# Shaping a nanobody against a Brevibacillus ABM domain protein

The target is an ABM domain-containing protein from Brevibacillus, and the sequence used may be just one domain of it. The site spans helices, strands and a loop, and is rich in tyrosines and acidic residues.

Target sequence: MFVKVYKYRIKPDREQEYLEIQKAAESIYERFVDKQSVHLKSKEDDSTWMEIHWYKDEPTYDQAVQLINEQEELQQLYREFMDILVSEENVLEENYLQVLRFVRFIHRE

Starting nanobody (VHH): QVQLQESGGGLVQAGGSLRLSCAVSGIKSISSKNYWYRQAPGKQRELVAIIKRDGSTNYADSAKGRFTISRDNTKNTVYLQMDNLKPEDTAVYYCNAVIIDMLYWGQGTQVTVSS

Predicted complex (target, then binder):
Amino acid sequence: MFVKVYKYRIKPDREQEYLEIQKAAESIYERFVDKQSVHLKSKEDDSTWMEIHWYKDEPTYDQAVQLINEQEELQQLYREFMDILVSEENVLEENYLQVLRFVRFIHRE
Amino acid sequence: QVQLQESGGGLVQAGGSLRLSCAVSGIKSISSKNYWYRQAPGKQRELVAIIKRDGSTNYADSAKGRFTISRDNTKNTVYLQMDNLKPEDTAVYYCNAVIIDMLYWGQGTQVTVSS
């Protein structure tokens, strides 16, 4: 799997708005793009967040980029997201290949 | 605010060379994918070259062997070296980049190749 990791800081008191933006964006993506994602809030810094997105392959990620550029609603959500960042310049973005994955349900032991 | 600015265009004689630059400002994240496109008057915009963050490249048939795309991550800048230019290479050249899931376009730079 092709994996995108994002890390950034959001403005104070904008967490609820951040969550609404992310939920709205994901509800659009899920109709068109096959991916999984998680959003993580740092326990050490209340402003710091991480996103991890799993795509089948890199062409599937390229499809997601194309979708945002064809959809005015996604473009608007993207602008709103950029507005809540502490600094647009300081968004970390990294690409990974998933090598190993373990999936366990601890209550099934 | 993220901005892409092309430079290095101009008038050149057939057989000559030009180096186009595309500088990215307003963000520290480097592009995951960069493109050069061109559009001649009355024609559709066409892809010229692609470079990915991992350094892999792709070229349109019309550019292979004559054009080289490259990037300098320390300057957040992408280049198109164009050699052995022909009159049919005359066009406005645009840089395009994917940065944090968004496509950005530059304003374009004119390349004119005289015979």

Every structure and outcome here reflects a computational prediction of the interface, not a laboratory measurement. Residues are numbered sequentially along each chain rather than by an antibody scheme. Each candidate is made from the baseline, the best design so far, and its mutations carry forward only if it becomes the new baseline.

## Ile27Pro + Leu103Gly

Can Ile27Pro + Leu103Gly be regarded as beneficial for engaging the target? No, the pair is predicted to be highly detrimental.

In the baseline, Ile27 in CDR1 grazes target Glu88 and Glu89, while Leu103 in CDR3 rests against target Val65 and Asn69. The candidate cannot be placed reliably on the target. Proline restricts a backbone and glycine removes a side chain, so either could be responsible.

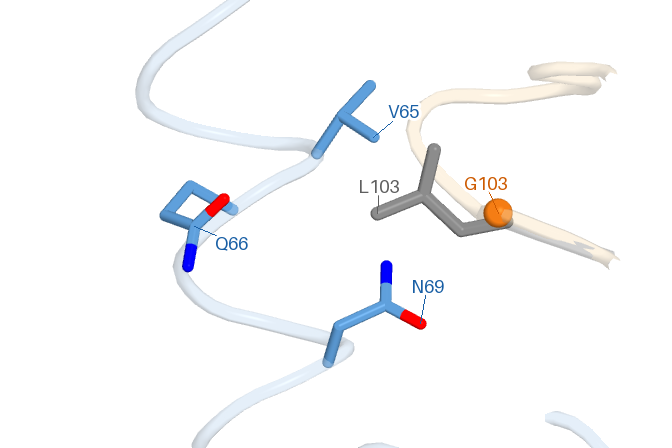
Leu103Gly, laid onto the earlier design's pose, with the old side chain in gray, the new residue in orange and target Val65, Gln66 and Asn69 in blue. These views use one predicted model apiece and draw its polar contacts as dashes; the text goes by what most predictions agree on, which may be fewer bonds.

## Asp101Thr

Is Asp101Thr predicted to strengthen or weaken binding? It is predicted to weaken it.

Asp101 in CDR3 hydrogen-bonds to target Tyr6 and Tyr61 and lies against both. With threonine, no dependable binding arrangement emerges. A neutral, branched side chain probably cannot replace the carboxylate as a partner for these tyrosines.

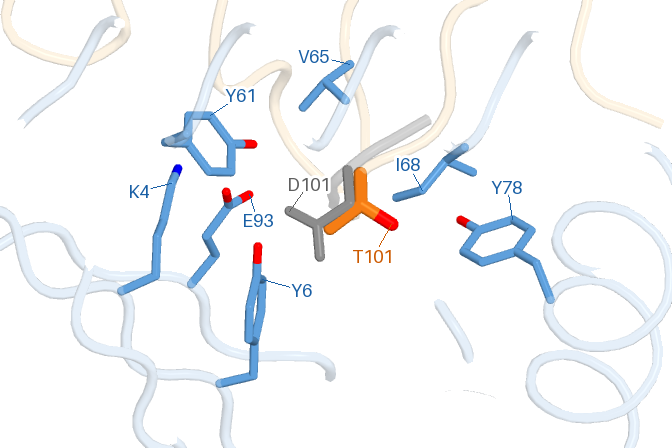
Asp101Thr near target Tyr6, Tyr61 and Glu93.

## Lys28Thr

Does Lys28Thr strengthen or weaken the complex? As modelled, it does neither.

Lys28 in CDR1 touches target Glu89 and pairs with it backbone to backbone. Threonine also touches Glu89 and bonds to its backbone, suggesting that lysine's charge matters little. Binder Tyr104 loses its hydrogen bond to target Tyr78 without evident cost.

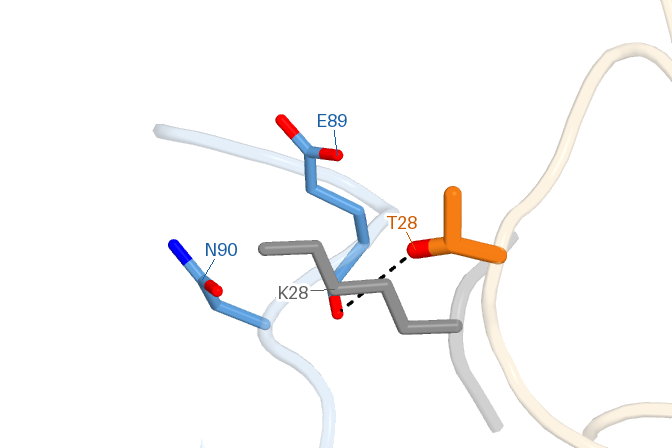
Lys28Thr beside target Glu89 and Asn90.

## Ile100Met

Would Ile100Met make the binder better? Probably yes, according to the prediction, and it becomes the baseline.

Ile100 in CDR3 sits against target Tyr6 and Val91. Methionine keeps both and adds target Tyr78 and Met82, while its backbone hydrogen bond moves from target Tyr78 to Glu93. Its longer reach seems to suit this hydrophobic patch. Binder Asp101 also gains a hydrogen bond to target Tyr29, though binder Arg53 loses its salt bridge to Glu93.

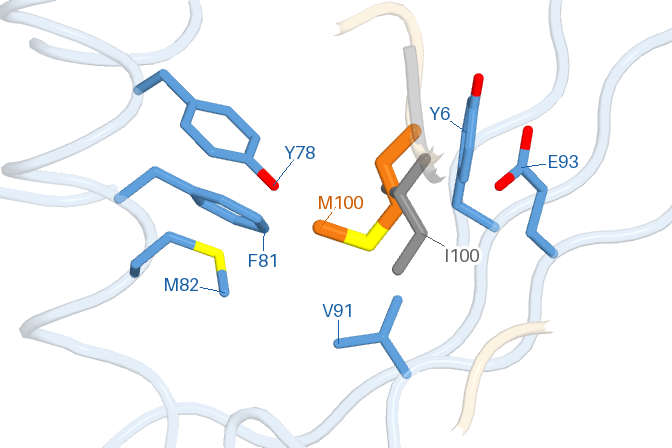
Ile100Met among target Tyr6, Tyr78, Met82 and Val91.

## Ser29Ala + Asp101Val

If Ser29Ala + Asp101Val were the only difference from the baseline, would binding stay the same? No, it is predicted to fall sharply.

Alanine lacks the hydroxyl that bonds CDR1's Ser29 to the backbone of target Val91. Valine lacks the carboxylate that bonds to target Tyr6, Tyr29 and Tyr61. The candidate has no trustworthy placement, and the two effects cannot be separated here.

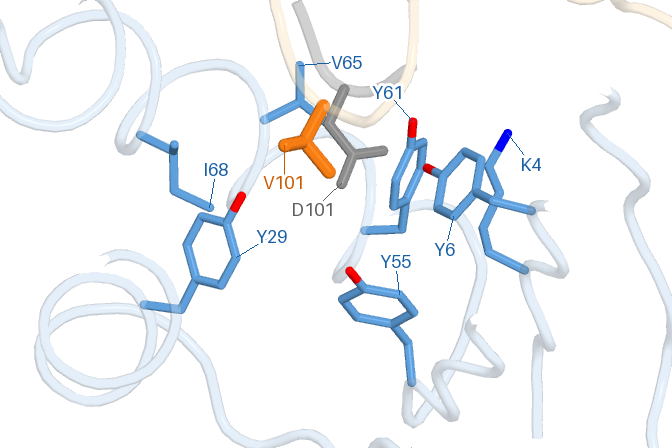
Asp101Val facing target Tyr6, Tyr29 and Tyr61.

## Leu103Tyr

Would the Leu103Tyr candidate outcompete the baseline for the target? Yes, it is predicted to, and it takes over as the baseline.

Both residues lie against target Val65, Gln66 and Asn69 and make a backbone hydrogen bond to Asn69. Nearby, binder Met100 trades target Met82 for Phe81. A broad ring may cover the helix better, but the contacts do not clearly explain the gain.

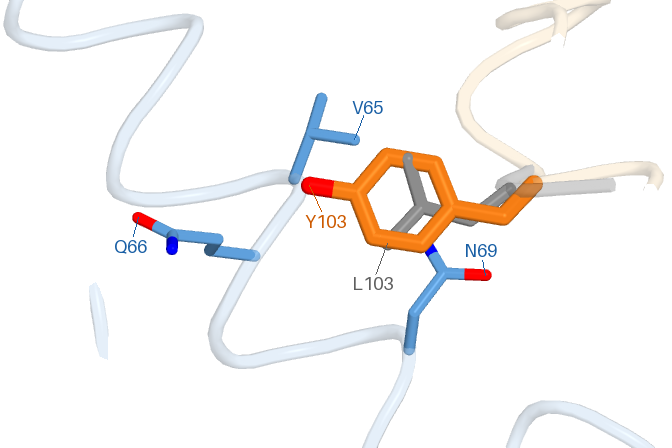
Leu103Tyr against target Val65, Gln66 and Asn69.

## Asp101Ile + Tyr104Met

Is Asp101Ile + Tyr104Met beneficial for engaging the target? No, the computed effect is detrimental.

Isoleucine touches target Val65 and Ile68 but gives up the hydrogen bonds to target Tyr6, Tyr29 and Tyr61. Further along CDR3, Tyr104 bonds to and leans on target Tyr78, which methionine only brushes. Either loss could contribute.

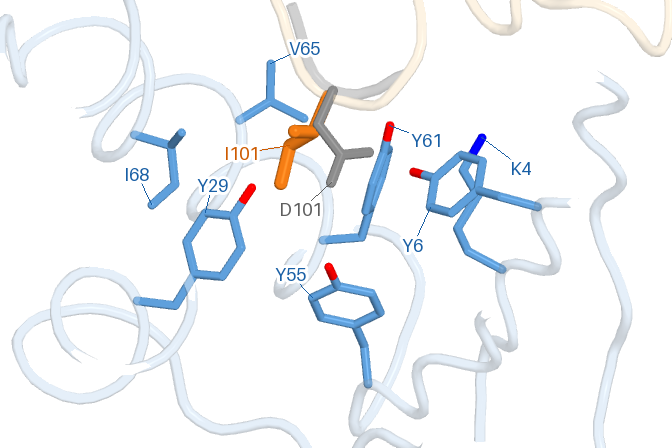
Asp101Ile near target Tyr6, Tyr61, Val65 and Ile68.

## Ile99Leu

Is Ile99Leu expected to strengthen or weaken binding? Neither; predicted binding stays about the same.

At this CDR3 position, both isomers only skim target Tyr78 and Glu93. Exchanging similar hydrophobic side chains probably matters little where contact is so faint.

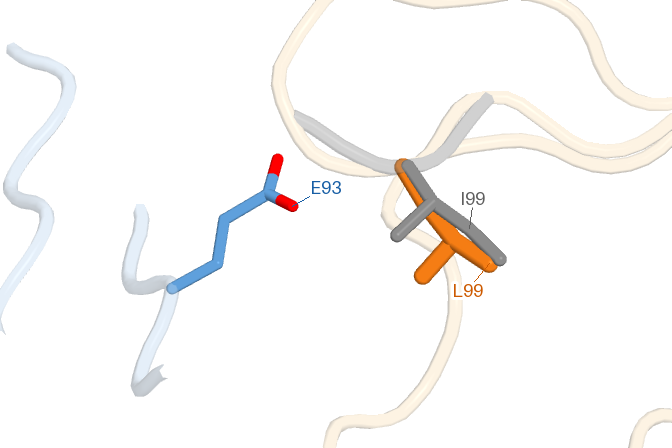
Ile99Leu near target Glu93.

## Asp101Asn

Does Asp101Asn strengthen or weaken the complex? It weakens the modelled complex.

Asparagine keeps aspartate's shape and its hydrogen bonds to target Tyr6 and Tyr61, but loses the bond to target Tyr29 and the packing against Tyr61. Removing a negative charge near target Glu93 does not compensate. The tyrosine hydroxyls appear to prefer a carboxylate, whose oxygens are both strong acceptors.

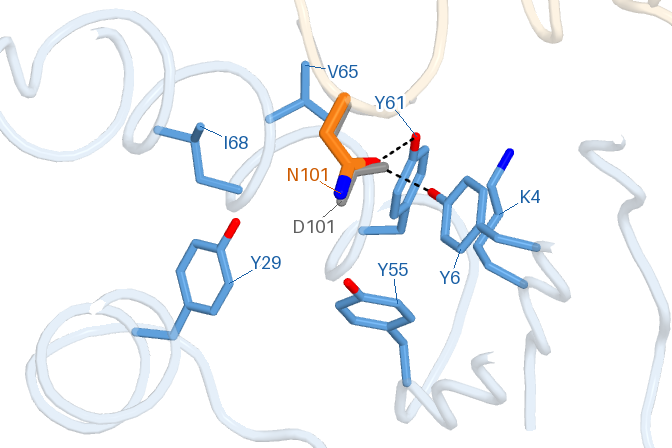
Asp101Asn facing target Tyr6, Tyr29 and Tyr61.

## Lys33Arg

Would Lys33Arg improve the binder? Probably, yes; the prediction favors it, and it joins the baseline.

Lys33 in CDR1 forms a salt bridge with target Asp62. Arginine keeps that bridge, adds one to target Glu58 and lies against that residue. Its wide guanidinium group seems well suited to spanning two acids one helical turn apart.

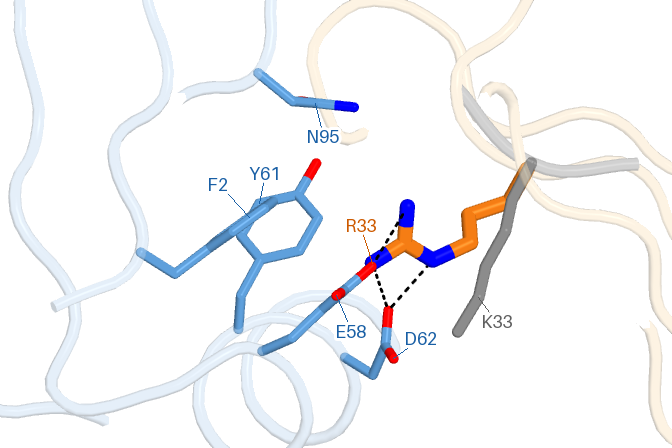
Lys33Arg beside target Glu58, Tyr61 and Asp62.

## Asp101Val

If Asp101Val were the only change, would binding remain the same? No, a large decrease is predicted.

Valine retains the backbone hydrogen bond to target Asn69 and touches target Val65 and Ile68, but cannot bond to target Tyr6, Tyr29 or Tyr61. Made alone, this mutation suggests that hydrophobic contact is a poor substitute for that polar network.

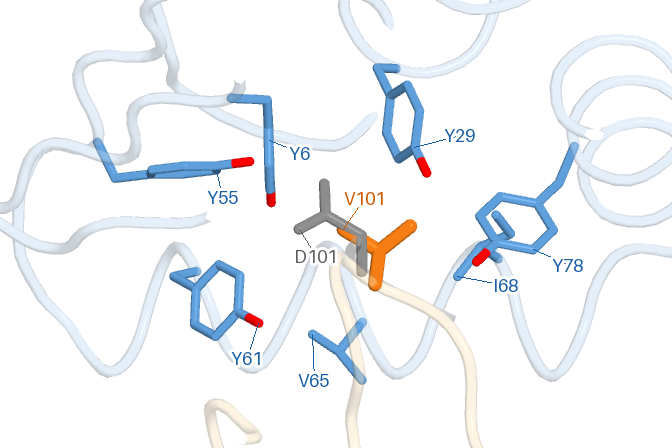
Asp101Val among target Tyr6, Tyr29, Tyr61 and Val65.

## Ile27Ala

Would the Ile27Ala candidate outcompete the baseline? No, it is predicted to lose.

Ile27 lightly touches target Glu88, Glu89 and Val91, whereas alanine grazes only Glu89. Binder Met100 also loses packing with target Tyr8, as does binder Asp101 with target Tyr29. Isoleucine's bulk may help position the loops, since its faint direct contacts explain little.

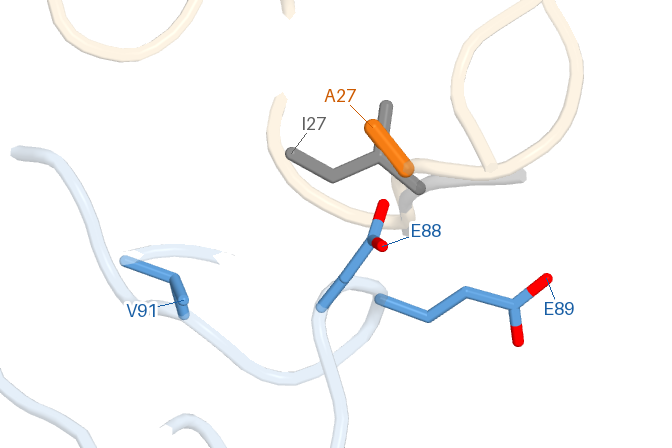
Ile27Ala near target Glu88, Glu89 and Val91.

## Met100Tyr

Can Met100Tyr be considered beneficial for engaging the target? No, it is predicted to be inconsequential, so methionine stays.

Tyrosine keeps methionine's contacts with target Tyr6, Tyr8 and Phe81, gives up Val91, reaches Tyr78, and hydrogen-bonds to target Gln22 and Glu51. The new bonds may only repay the cost of stripping water from the polar groups.

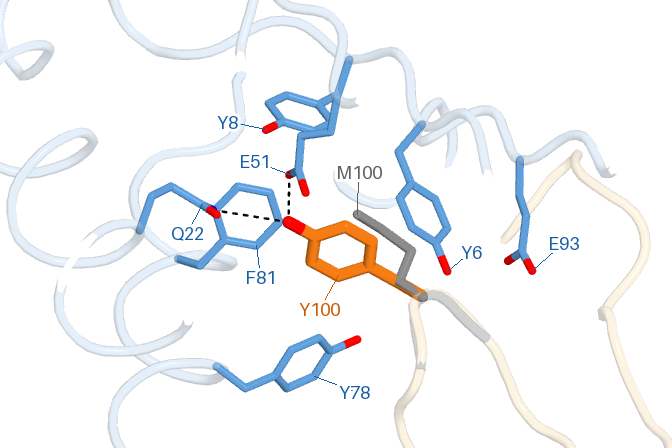
Met100Tyr among target Tyr6, Tyr8, Gln22, Glu51 and Phe81.

## Arg53Tyr

Is Arg53Tyr predicted to strengthen or weaken binding? Neither; the computed result is about the same.

Arg53 in CDR2 hydrogen-bonds to the backbone of target Glu93. Tyrosine instead settles against target Phe2 and Asn95, apparently an even exchange of a polar bond for surface contact.

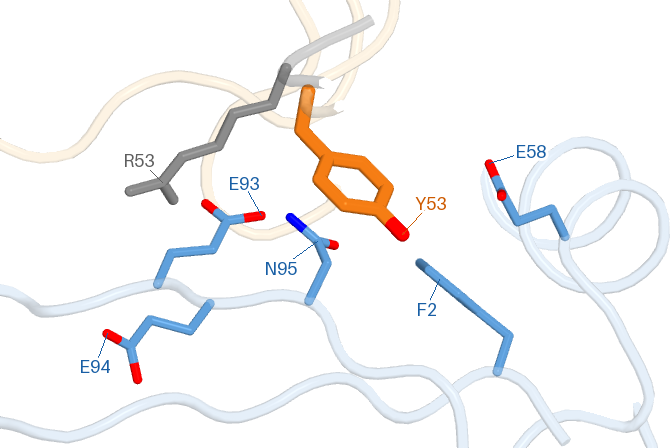
Arg53Tyr near target Phe2, Glu93 and Asn95.

## Ser29Gln + Tyr104His

Does Ser29Gln + Tyr104His strengthen or weaken the complex? It strengthens the predicted complex, and both mutations enter the baseline.

Binder Ser29 bonds to the backbone of target Val91. The longer glutamine bonds to the backbone of target Glu93 instead and lies along Leu92 and Glu93. Histidine preserves tyrosine's hydrogen bond and packing with target Tyr78. Elsewhere, binder Lys52 gains a salt bridge to target Asp62. Contacts change more at position 29, but neither mutation can be credited alone.

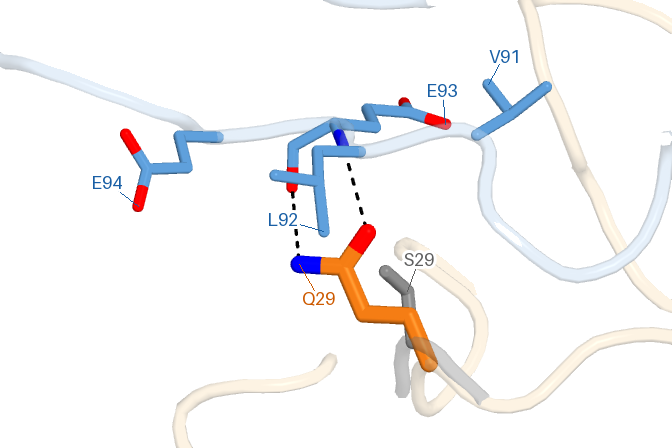
Ser29Gln along target Val91, Leu92 and Glu93.

## Gln29Phe

Would Gln29Phe make the binder better? Probably not; it looks worse in the prediction.

Phenylalanine rests on target Val91 and Glu93 but loses glutamine's contact with Leu92 and its hydrogen bond to the Glu93 backbone. Serine and glutamine can both bond to this strand, so a polar side chain seems to suit it better.

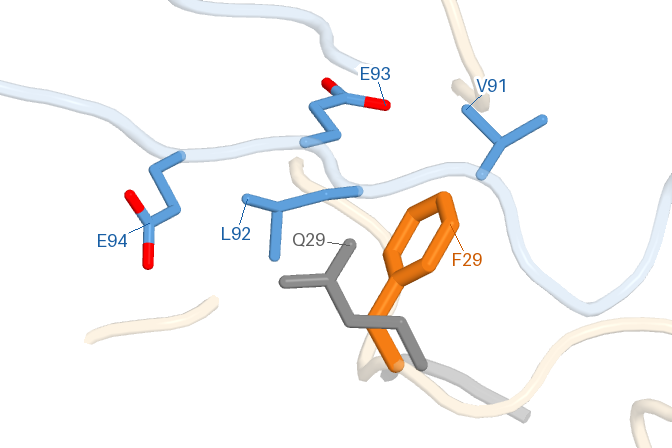
Gln29Phe along target Val91, Leu92 and Glu93.

## Ser32Gly

With Ser32Gly as the only difference, would binding be unchanged? No, it is expected to decrease.

Ser32 in CDR1 hydrogen-bonds to target Lys4 and Asn95, whereas glycine makes no lasting contact. Binder Ile27 and Lys28 also lose their packing with target Glu89. The missing hydroxyl and a more flexible loop may both play a part.

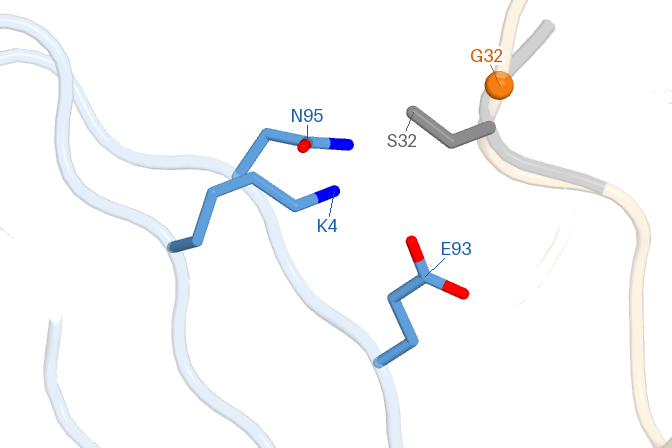
Ser32Gly near target Lys4, Glu93 and Asn95.

## Lys28Thr on the current baseline

Would Lys28Thr now outcompete the baseline? Plausibly not; the two are predicted to be evenly matched.

Threonine loses lysine's hydrogen bond to target Asn90 and its packing with target Glu89. It keeps the backbone pairing with Glu89 and adds a side-chain bond to that backbone. Once again, the side chain's identity appears secondary.

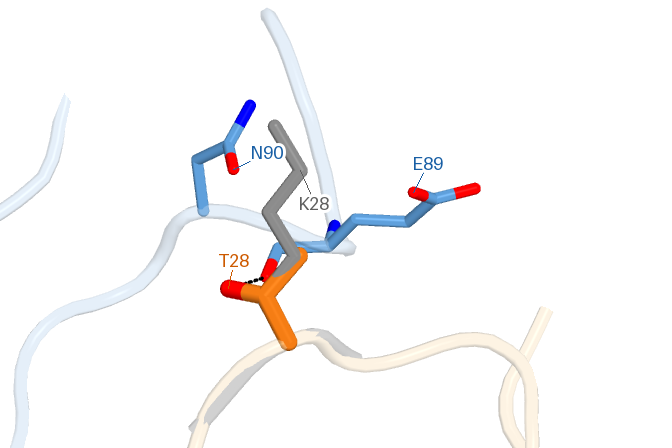
Lys28Thr next to target Glu89 and Asn90.

## The resulting design

The best design carries Ser29Gln + Lys33Arg + Ile100Met + Leu103Tyr + Tyr104His. It is predicted to bind far better than the starting nanobody, and its interface is modelled with confidence.

Final sequence: QVQLQESGGGLVQAGGSLRLSCAVSGIKQISSRNYWYRQAPGKQRELVAIIKRDGSTNYADSAKGRFTISRDNTKNTVYLQMDNLKPEDTAVYYCNAVIMDMYHWGQGTQVTVSS

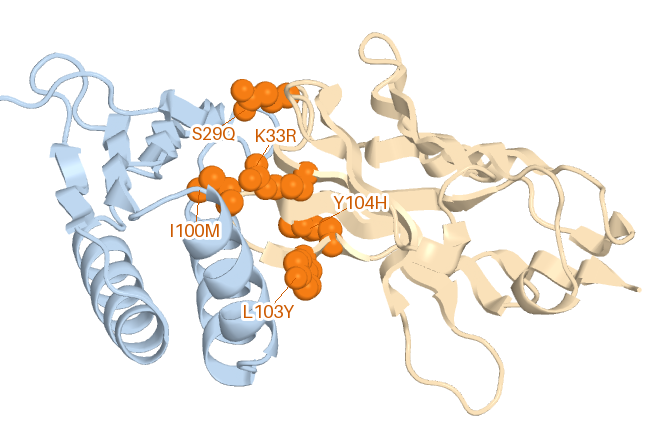
The whole final complex, with the target in pale blue, the binder in pale orange and the side chains that differ from the start as orange spheres.

## What this target wants from a binder

The predictions favor an interface carried mainly by CDR3 and CDR1. The clearest preference is for aspartate at binder position 101, bonding to target Tyr6, Tyr29 and Tyr61. Every replacement tried fares worse, even asparagine.

Around it, they favor a long-reaching side chain at 100, methionine or tyrosine, for the patch formed by target Tyr6, Tyr8 and Phe81. Tyrosine is preferred to leucine at 103, over target Val65 and Asn69, while histidine or tyrosine at 104 can bond to target Tyr78.

In CDR1, they favor arginine at 33 for target Glu58 and Asp62, the acids also engaged by Lys52 in CDR2. Serine at 32 and a polar residue such as glutamine at 29 supply hydrogen bonds to the target's strands. Binder positions 28, 53 and 99 tolerate the mutations tried, without predicted gain.

The predictions argue against exchanging hydrogen bonds for hydrophobic bulk at 29 or 101, trimming the side chains at 27 or 32, and combining proline at 27 with glycine at 103.